The target is a fasciclin domain-containing protein from Oceaniferula marina.

Target sequence: MNTTVKTACVTLFASSFITTASLAGGCGGSGGETAAHKNSAKQSTVMTASSTSNQQNLVSIAAGNKDFSTLVAAAKAAGLVEALSGDGPFTIFAPTNDAFAKLPEGTVESLLKPENKEKLTKILTYHVVPGKVMAADVKAGEAKTLEGSTLDIGVKEGTVTVDKAKVIKTDIVGSNGVIHVIDQVILP

Starting minibinder sequence: SDDDKDEKIAKIIAQAFYIIIYEAKKKLGASREEAERMRDDFVESYPEDLREKMRKYMDEVFDKVFS

In silico complex, binder last:
């Protein structure tokens, strides 16, 4: 079994690229086919080697940053990871752990009780705006959230505010949207 | 201090994990082995410097659900 797996693995590689395996078994047709002009030649080895930038989705980006560990835990508890890992695009106004610390003591823990899951979900979806809004595209006014109510976006001297929260870092781009970091938790 | 902040964060994360495994067991009928995989996956999604503190509190809530 294991020996077979090892052999199969090697064979699979060979068969995947046996097309390259000179296919050809050495029919290398020297001679005129150097005009193998064939566009196809270039296409086959093409450049999948120029590894596409594999941007992580917004949830994965947040999970990799300690400053959002509370936000990520809350999103997981609310069952929003699958929704926020979807195609989007989404704009997430992500409060940091320090932003959560500004809430009254015990507030986050209370929201993380099973009976408060719907309230938690409403609060978290209030931080999400459908669409990809980069900092350069931000305009003062109201923005409708995934929760359904609106955020009040302010712009003053290059500083963006969302409700009472100040955006302290912008344009953390992921595969399905963008994250903007805020210094307070916003509530509907 | 940073260590105190990490400790508080780890407690919050473990509370979130409690909801996850509570629902997995109660609503989805997850086995202990399935919940152990969920715990391991949950921990690995976080930066390494939080994992030790997280495991401490997560193991407590895990045993509460599965004991």
């Amino acid at each position: 079994m294991n020996t077979t797996v090892k052999t199969a693995c090697v064979t699979l590689f060979a068969s995947s690229f046996i097309t390259t395996a000179s296919l050809a078994g050495g029919c290398g047709g020297s001679g005129g086919e150097t005009a193998a002009h064939k566009n196809s030649a270039k296409q086959s080895t093409v450049m999948t080697a120029s590894s596409t930038s594999n941007q992580q989705n917004l949830v994965s980006i947040a999970a990799g940053n300690k400053d959002f560990s509370t936000l990520v835990a809350a999103a997981k508890a609310a069952g929003l990871v699958e929704a926020l890992s979807g195609d989007g695009p989404f704009t997430i106004f992500a409060p940091t752990n320090d932003a959560f610390a500004k809430l009254p003591e015990g507030t986050v823990e209370s929201l993380l009780k099973p009976e408060n899951k719907e309230k938690l979900t409403k609060i978290l979806t209030y931080h999400v705006v459908p669409g990809k809004v980069m900092a350069a595209d931000v305009k003062a006014g109201e923005a409708k959230t995934l929760e359904g109510s609106t955020l009040d976006i302010g712009v003053k001297e290059g500083t963006v505010t969302v409700d009472k929260a100040k955006v302290i870092k912008t344009d953390i781009v992921g595969s399905n949207g963008v994250i903007h970091v805020i210094d307070q938790v916003i509530l509907p | 201090s940073d260590d105190d902040k990490d400790e508080k964060i780890a407690k919050i994360i473990a509370q979130a994990f409690y909801i996850i495994i509570y629902e997995a067991k109660k609503k989805l009928g997850a086995s202990r082995e399935e919940a152990e995989r969920m715990r391991d996956d949950f921990v690995e999604s976080y930066p390494e410097d939080l994992r030790e503190k997280m495991r401490k509190y997560m193991d407590e809530v895990f045993d509460k659900v599965f004991s």

Every structure and outcome described here is computed, so the verdicts reflect predicted interfaces and not measured affinities.

The first trial is L50E. In the starting design, Leu50 sits in the binder's third helix and lies against Lys66, a loop residue of the target. Predicted affinity decreases sharply. The variant has no reliable bound pose, so there are no new contacts to inspect. A glutamate near a lysine sounds attractive, but lysine carries its charge at the end of a long hydrocarbon stem, and leucine probably supplies a nonpolar surface that a carboxylate cannot replace.

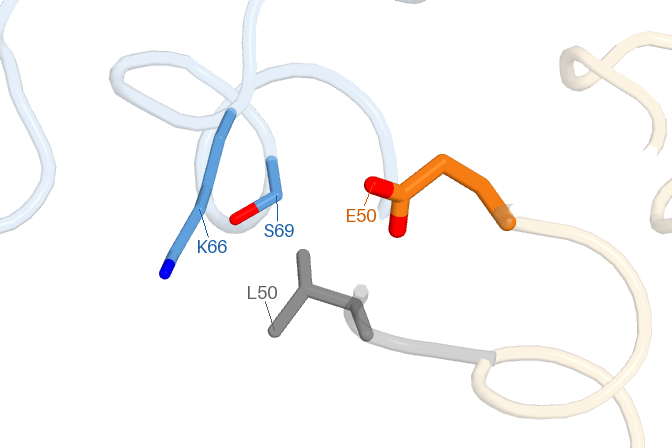
L50E laid onto the starting pose beside target Lys66 and Ser69, with the old side chain in gray, the new one in orange and the target's residues in blue. These views use one predicted model apiece and draw its polar contacts as dashes; some don't hold up in repeat predictions, and the text doesn't count them.

Trial 2 combines A16S and E23M, both in the binder's first helix. Ala16 fits against target Ala73 and Leu112, while Glu23 rests on target Lys117 and forms a salt bridge with it. The pair is predicted to destabilize the complex severely, and no trustworthy docking emerges. Serine brings a hydroxyl into a nonpolar contact, and methionine removes the charge that pairs with Lys117. Either could be costly, and this trial cannot separate them.

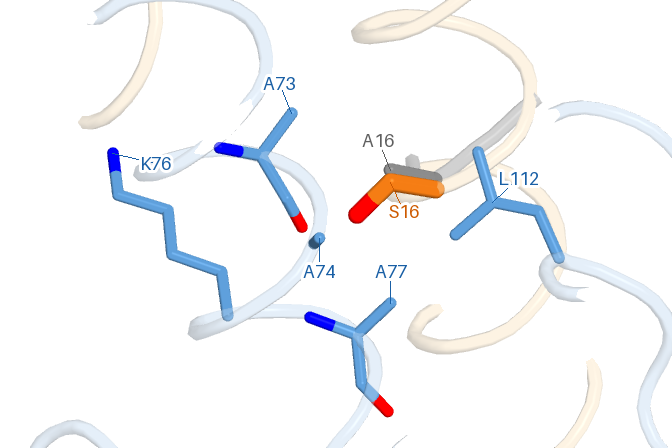
A16S superimposed on the starting pose, with target Ala73, Ala74, Lys76, Ala77 and Leu112.

In trial 3 the substitution is Y46W, in the loop between the binder's second and third helices. Tyr46 touches target Ser69 and makes a hydrogen bond to the backbone of target Ala73. The variant is far inferior by the score, and its placement on the target is uncertain. The fused rings of tryptophan may simply be too broad for the space against this target helix.

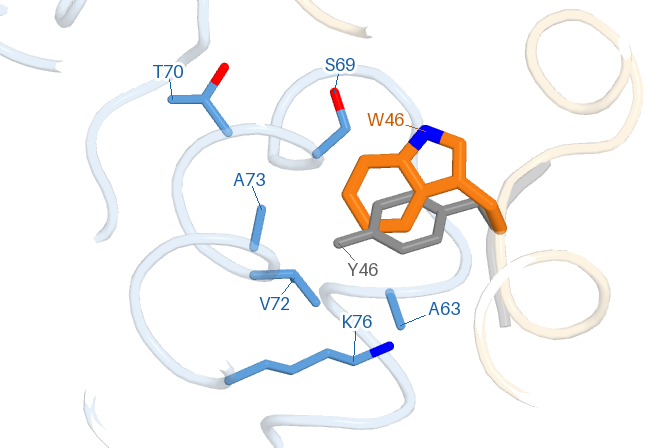
Y46W overlaid on the starting pose, near target Ala63, Ser69, Thr70, Val72, Ala73 and Lys76.

Trial 4 makes I19M in the first helix, where Ile19 contacts target Ala77, Leu112, Lys113 and Pro114. Predicted affinity increases, and this variant becomes the parent sequence. Met19 keeps all of those neighbors and also reaches target Lys117 and Leu120. Isoleucine is branched close to the backbone, whereas methionine is longer and more flexible, so it can probably thread farther into this largely nonpolar patch.

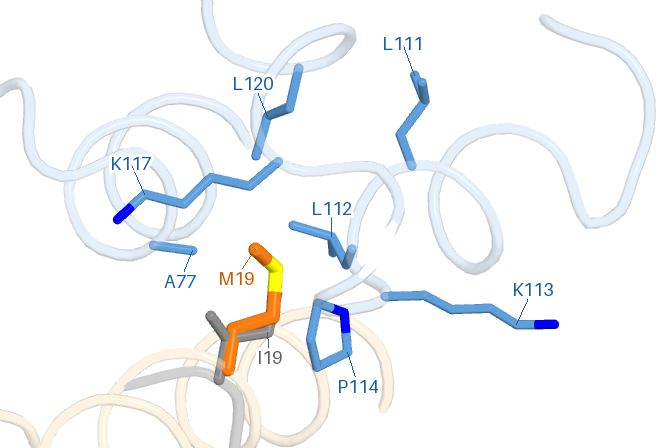
I19M among target Ala77, Leu111, Leu112, Lys113, Pro114, Lys117 and Leu120.

Trial 5 introduces Y46L into the new parent sequence. Here the binder's Tyr46 lies against both Ser69 and Ala73 of the target and retains its hydrogen bond to the Ala73 backbone. The substitution is predicted to destabilize the complex greatly, leaving no well-defined binding mode. Leucine is hydrophobic, but it is shorter than tyrosine and has no flat face, so it may cover the target helix poorly.

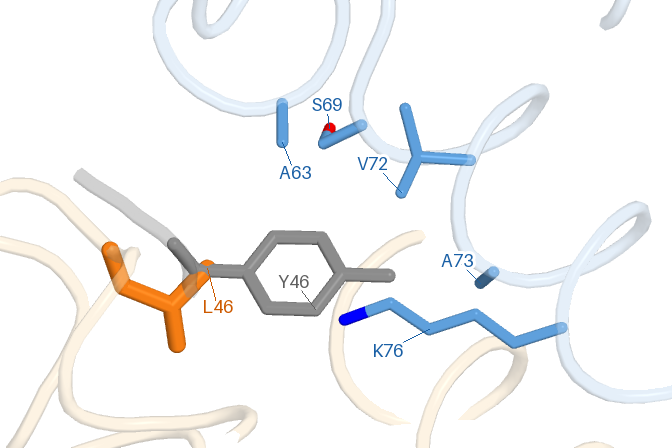
Y46L placed on the parent's pose, with target Ala63, Ser69, Val72, Ala73 and Lys76.

Trial 6 tests Y46W again, now with Met19 present, replacing the same tyrosine that contacts target Ser69 and Ala73. Predicted affinity decreases by a wide margin, and once more the binder cannot be positioned with confidence. The gain at position 19 does not rescue tryptophan. Taken with the leucine result, this suggests that the site is sensitive to size and shape, beyond a general preference for hydrophobic groups.

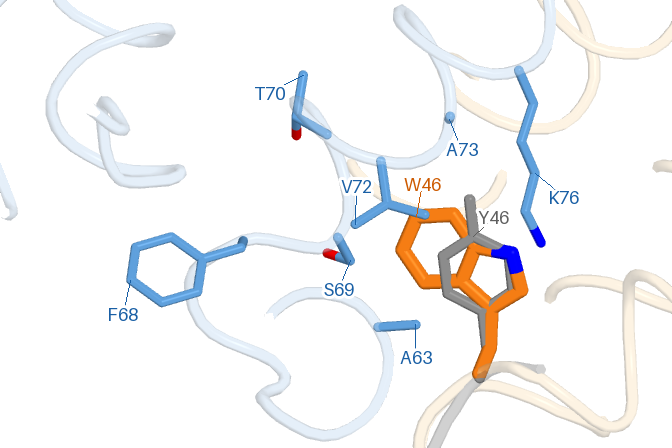
Y46W laid onto the Met19 parent's pose, beside target Ala63, Phe68, Ser69, Thr70, Val72, Ala73 and Lys76.

Two substitutions, Y22H and L50P, make up trial 7. The binder's Tyr22, in the first helix, rests on target Pro114, and its Leu50 rests on target Lys66. This variant is inferior to the parent sequence by the score. His22 still contacts Pro114, but Pro50 only grazes Lys66, and the salt bridge from binder Asp6 to that lysine disappears. Proline offers less reach than leucine and can distort a helix, which might loosen the arrangement around Lys66. The smaller, more polar ring at position 22 could also contribute, so the loss cannot be assigned to one substitution.

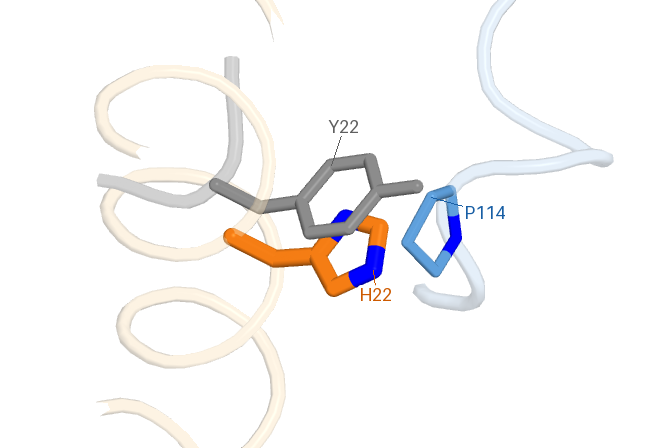
Y22H, one of the two substitutions, next to target Pro114.

Trial 8 is Q15L. Gln15, in the binder's first helix, leans on target Leu112 and forms a hydrogen bond with its backbone. A large decrease in predicted affinity follows, with no dependable model of the complex. Putting one leucine beside another might seem harmless, but the new side chain cannot hydrogen bond. The glutamine amide probably satisfies a backbone group and helps fix the position of the helix.

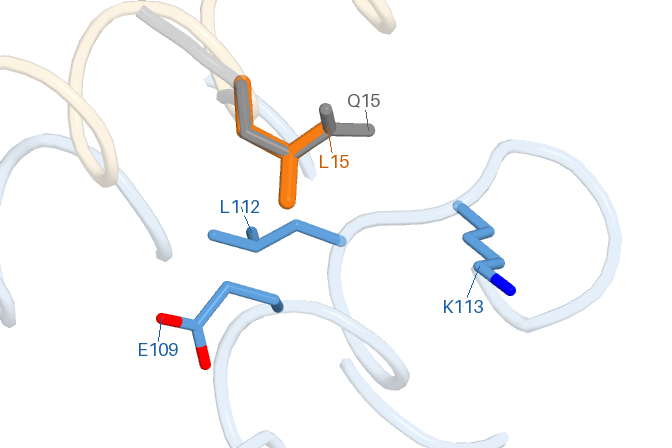
Q15L superimposed on the parent's pose, with target Glu109, Leu112 and Lys113.

With Y22M, trial 9 changes only the binder tyrosine that lies on target Pro114. The result is much inferior by the score. Met22 makes no persistent contact with the target. Aromatic rings stack well against proline, and both tyrosine and histidine maintain this contact, so a flexible chain probably lacks the flat surface needed to stay there.

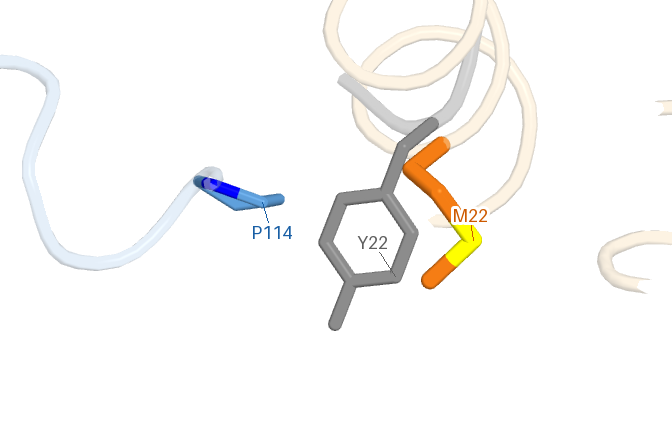
Y22M and target Pro114.

Trial 10 brings D6N, near the start of the binder's first helix, where Asp6 forms a salt bridge with target Lys66. Predicted affinity decreases. Asn6 makes only marginal contact with the lysine. Because asparagine is nearly the same size and shape as aspartate, the missing negative charge is the likely explanation.

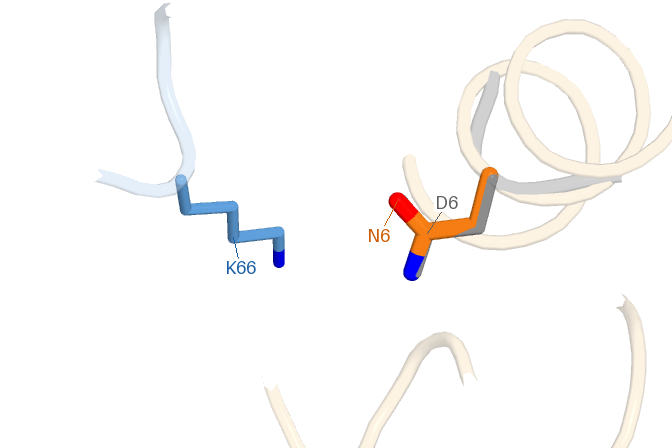
D6N near target Lys66, with the parent binder laid onto the variant's pose.

In trial 11, I9M replaces a first-helix isoleucine that sits against target Asn97. The substitution is predicted to destabilize the complex. Met9 still touches Asn97, so the contacts do not explain the loss. One possibility is that methionine adds flexibility here without finding the extra partners it finds at position 19.

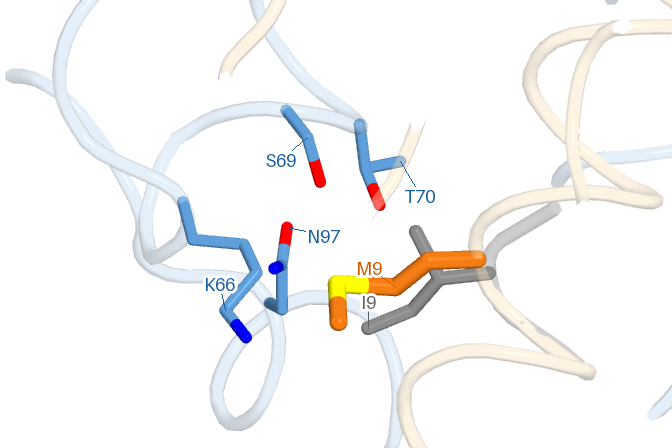
I9M with target Lys66, Ser69, Thr70 and Asn97.

Trial 12 is M19Q. The binder's Met19 is surrounded by target Ala77, Leu112, Lys113, Pro114, Lys117 and Leu120. Predicted affinity decreases steeply, and the variant does not settle into a credible pose. Glutamine has roughly the reach of methionine but ends in a polar amide, which is probably expensive to bury among these side chains. Length alone therefore seems insufficient, and even the shorter isoleucine does better in the predictions.

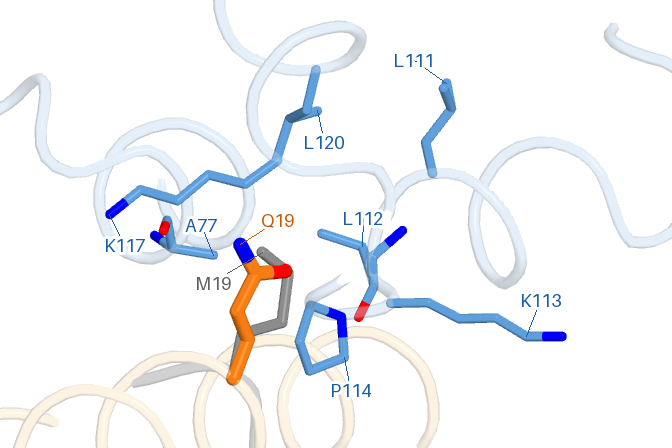
M19Q overlaid on the parent's pose, among target Ala77, Leu111, Leu112, Lys113, Pro114, Lys117 and Leu120.

Trial 13 makes F42Y in the binder's second helix, where Phe42 lies against target Lys76. The variant is about level with the parent sequence by the score and is not carried forward. Tyr42 keeps the same contact. The ring presumably does the work against the lysine, while the added hydroxyl gains no evident partner.

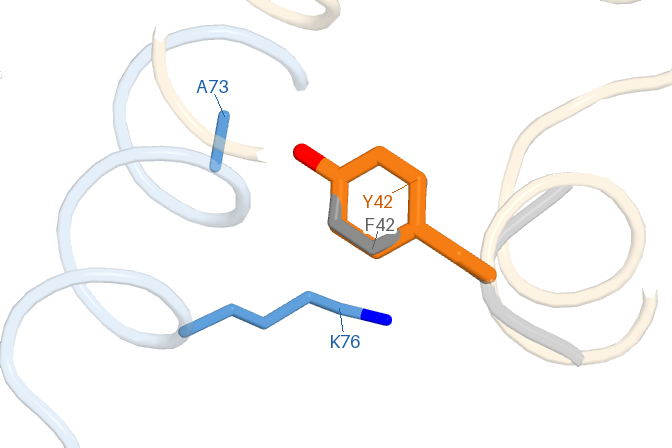
F42Y beside target Ala73 and Lys76, with the parent binder aligned to the variant's pose.

The substitution in trial 14 is D49N, in the binder's third helix. Asp49 both touches target Lys66 and forms a salt bridge with it. Neutralizing it is predicted to destabilize the complex. Asn49 has no lasting contact with the target. This echoes D6N and suggests that Lys66 is best held by acidic groups from both the first and third helices, with neither fully compensating for the other.

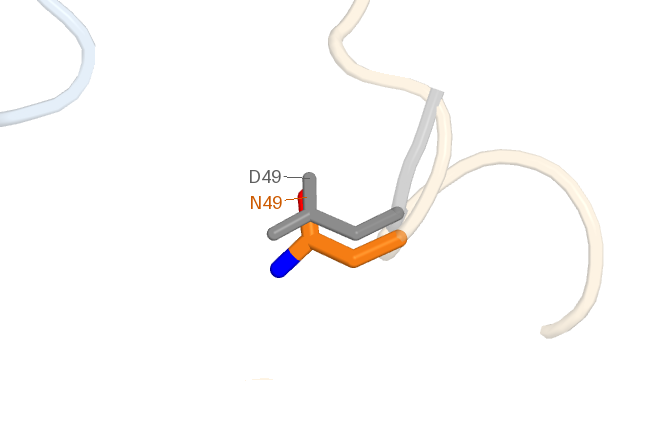
D49N with the parent binder laid onto the variant's pose, and no target residue close enough to be drawn.

Trial 15 is Y46F, which removes the hydroxyl from the binder tyrosine that contacts target Ser69 and Ala73 and hydrogen bonds to the Ala73 backbone. The variant is superior by the score and becomes the parent sequence, carrying both Met19 and Phe46. The hydrogen bond is gone, but Phe46 retains Ser69 and Ala73 and adds target Val72 and Lys76. Without a hydroxyl to accommodate, the ring can probably settle more fully against the helix. The poor predictions for leucine and tryptophan thus more likely reflect their shapes than the loss of that hydrogen bond.

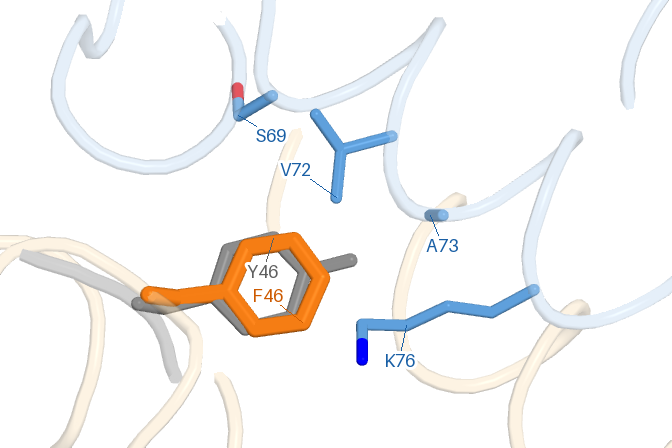
Y46F against target Ser69, Val72, Ala73 and Lys76, with the previous parent aligned to the new pose.

Trial 16 pairs D49E with F66Y, both in the binder's third helix. Asp49 contacts target Lys66 and makes a salt bridge to it, while the binder's own Phe66 has no consistent contact with the target. Predicted affinity increases, and both substitutions are kept. Glu49 preserves the contact and the salt bridge, and binder Tyr66 likewise stays clear of the target, so the contacts offer no obvious explanation. The longer acid might meet the lysine with better geometry, or the tyrosine might affect the binder's own fold, but neither substitution is tested alone.

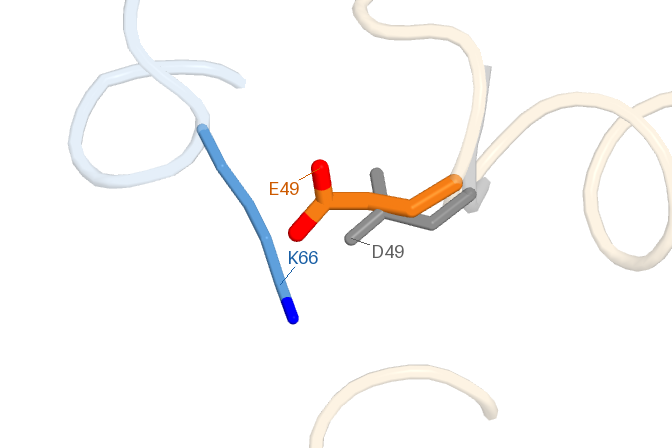
D49E, one of the two substitutions, beside target Lys66.

The best design overall carries I19M, Y46F, D49E and F66Y. It is far superior to the starting design by the score, and its interface is predicted with confidence.

Final sequence: SDDDKDEKIAKIIAQAFYMIIYEAKKKLGASREEAERMRDDFVESFPEELREKMRKYMDEVFDKVYS

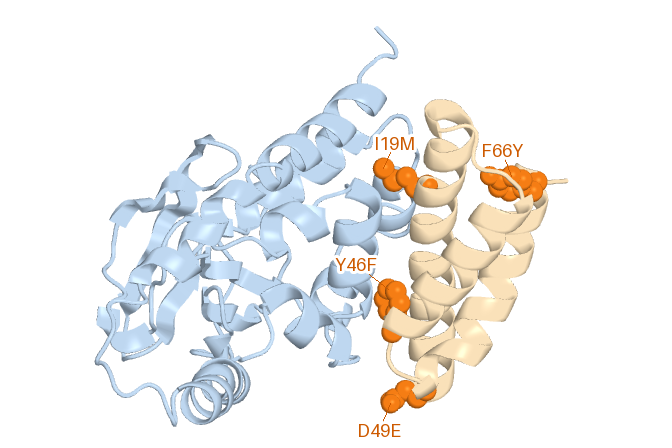
The whole final complex, with the target in pale blue, the binder in pale orange and the side chains that differ from the start as orange spheres.

For this target, the predictions favor a binder with two well-fitted hydrophobic contacts. One is a long nonpolar side chain at position 19, with methionine the best of those tried, reaching from target Ala77 and Leu112 to Lys117 and Leu120. The other is a plain phenyl ring at position 46, covering target Ser69, Val72, Ala73 and Lys76. Near position 19, they favor a glutamine at 15 to hydrogen bond with the target's Leu112 backbone and a tyrosine at 22 to lie on Pro114. Target Lys66 appears to want acids at binder positions 6 and 49, together with leucine at 50. Isoleucine is preferred to methionine at 9, and either phenylalanine or tyrosine serves at 42. Ala16 and Glu23 are sensible to retain, although they are only tested together.

The changes to avoid, according to the predictions, are a polar amide at 19, tryptophan or leucine at 46, leucine at 15, methionine at 22, glutamate and possibly proline at 50, and neutral replacements for the acids that pair with target Lys66.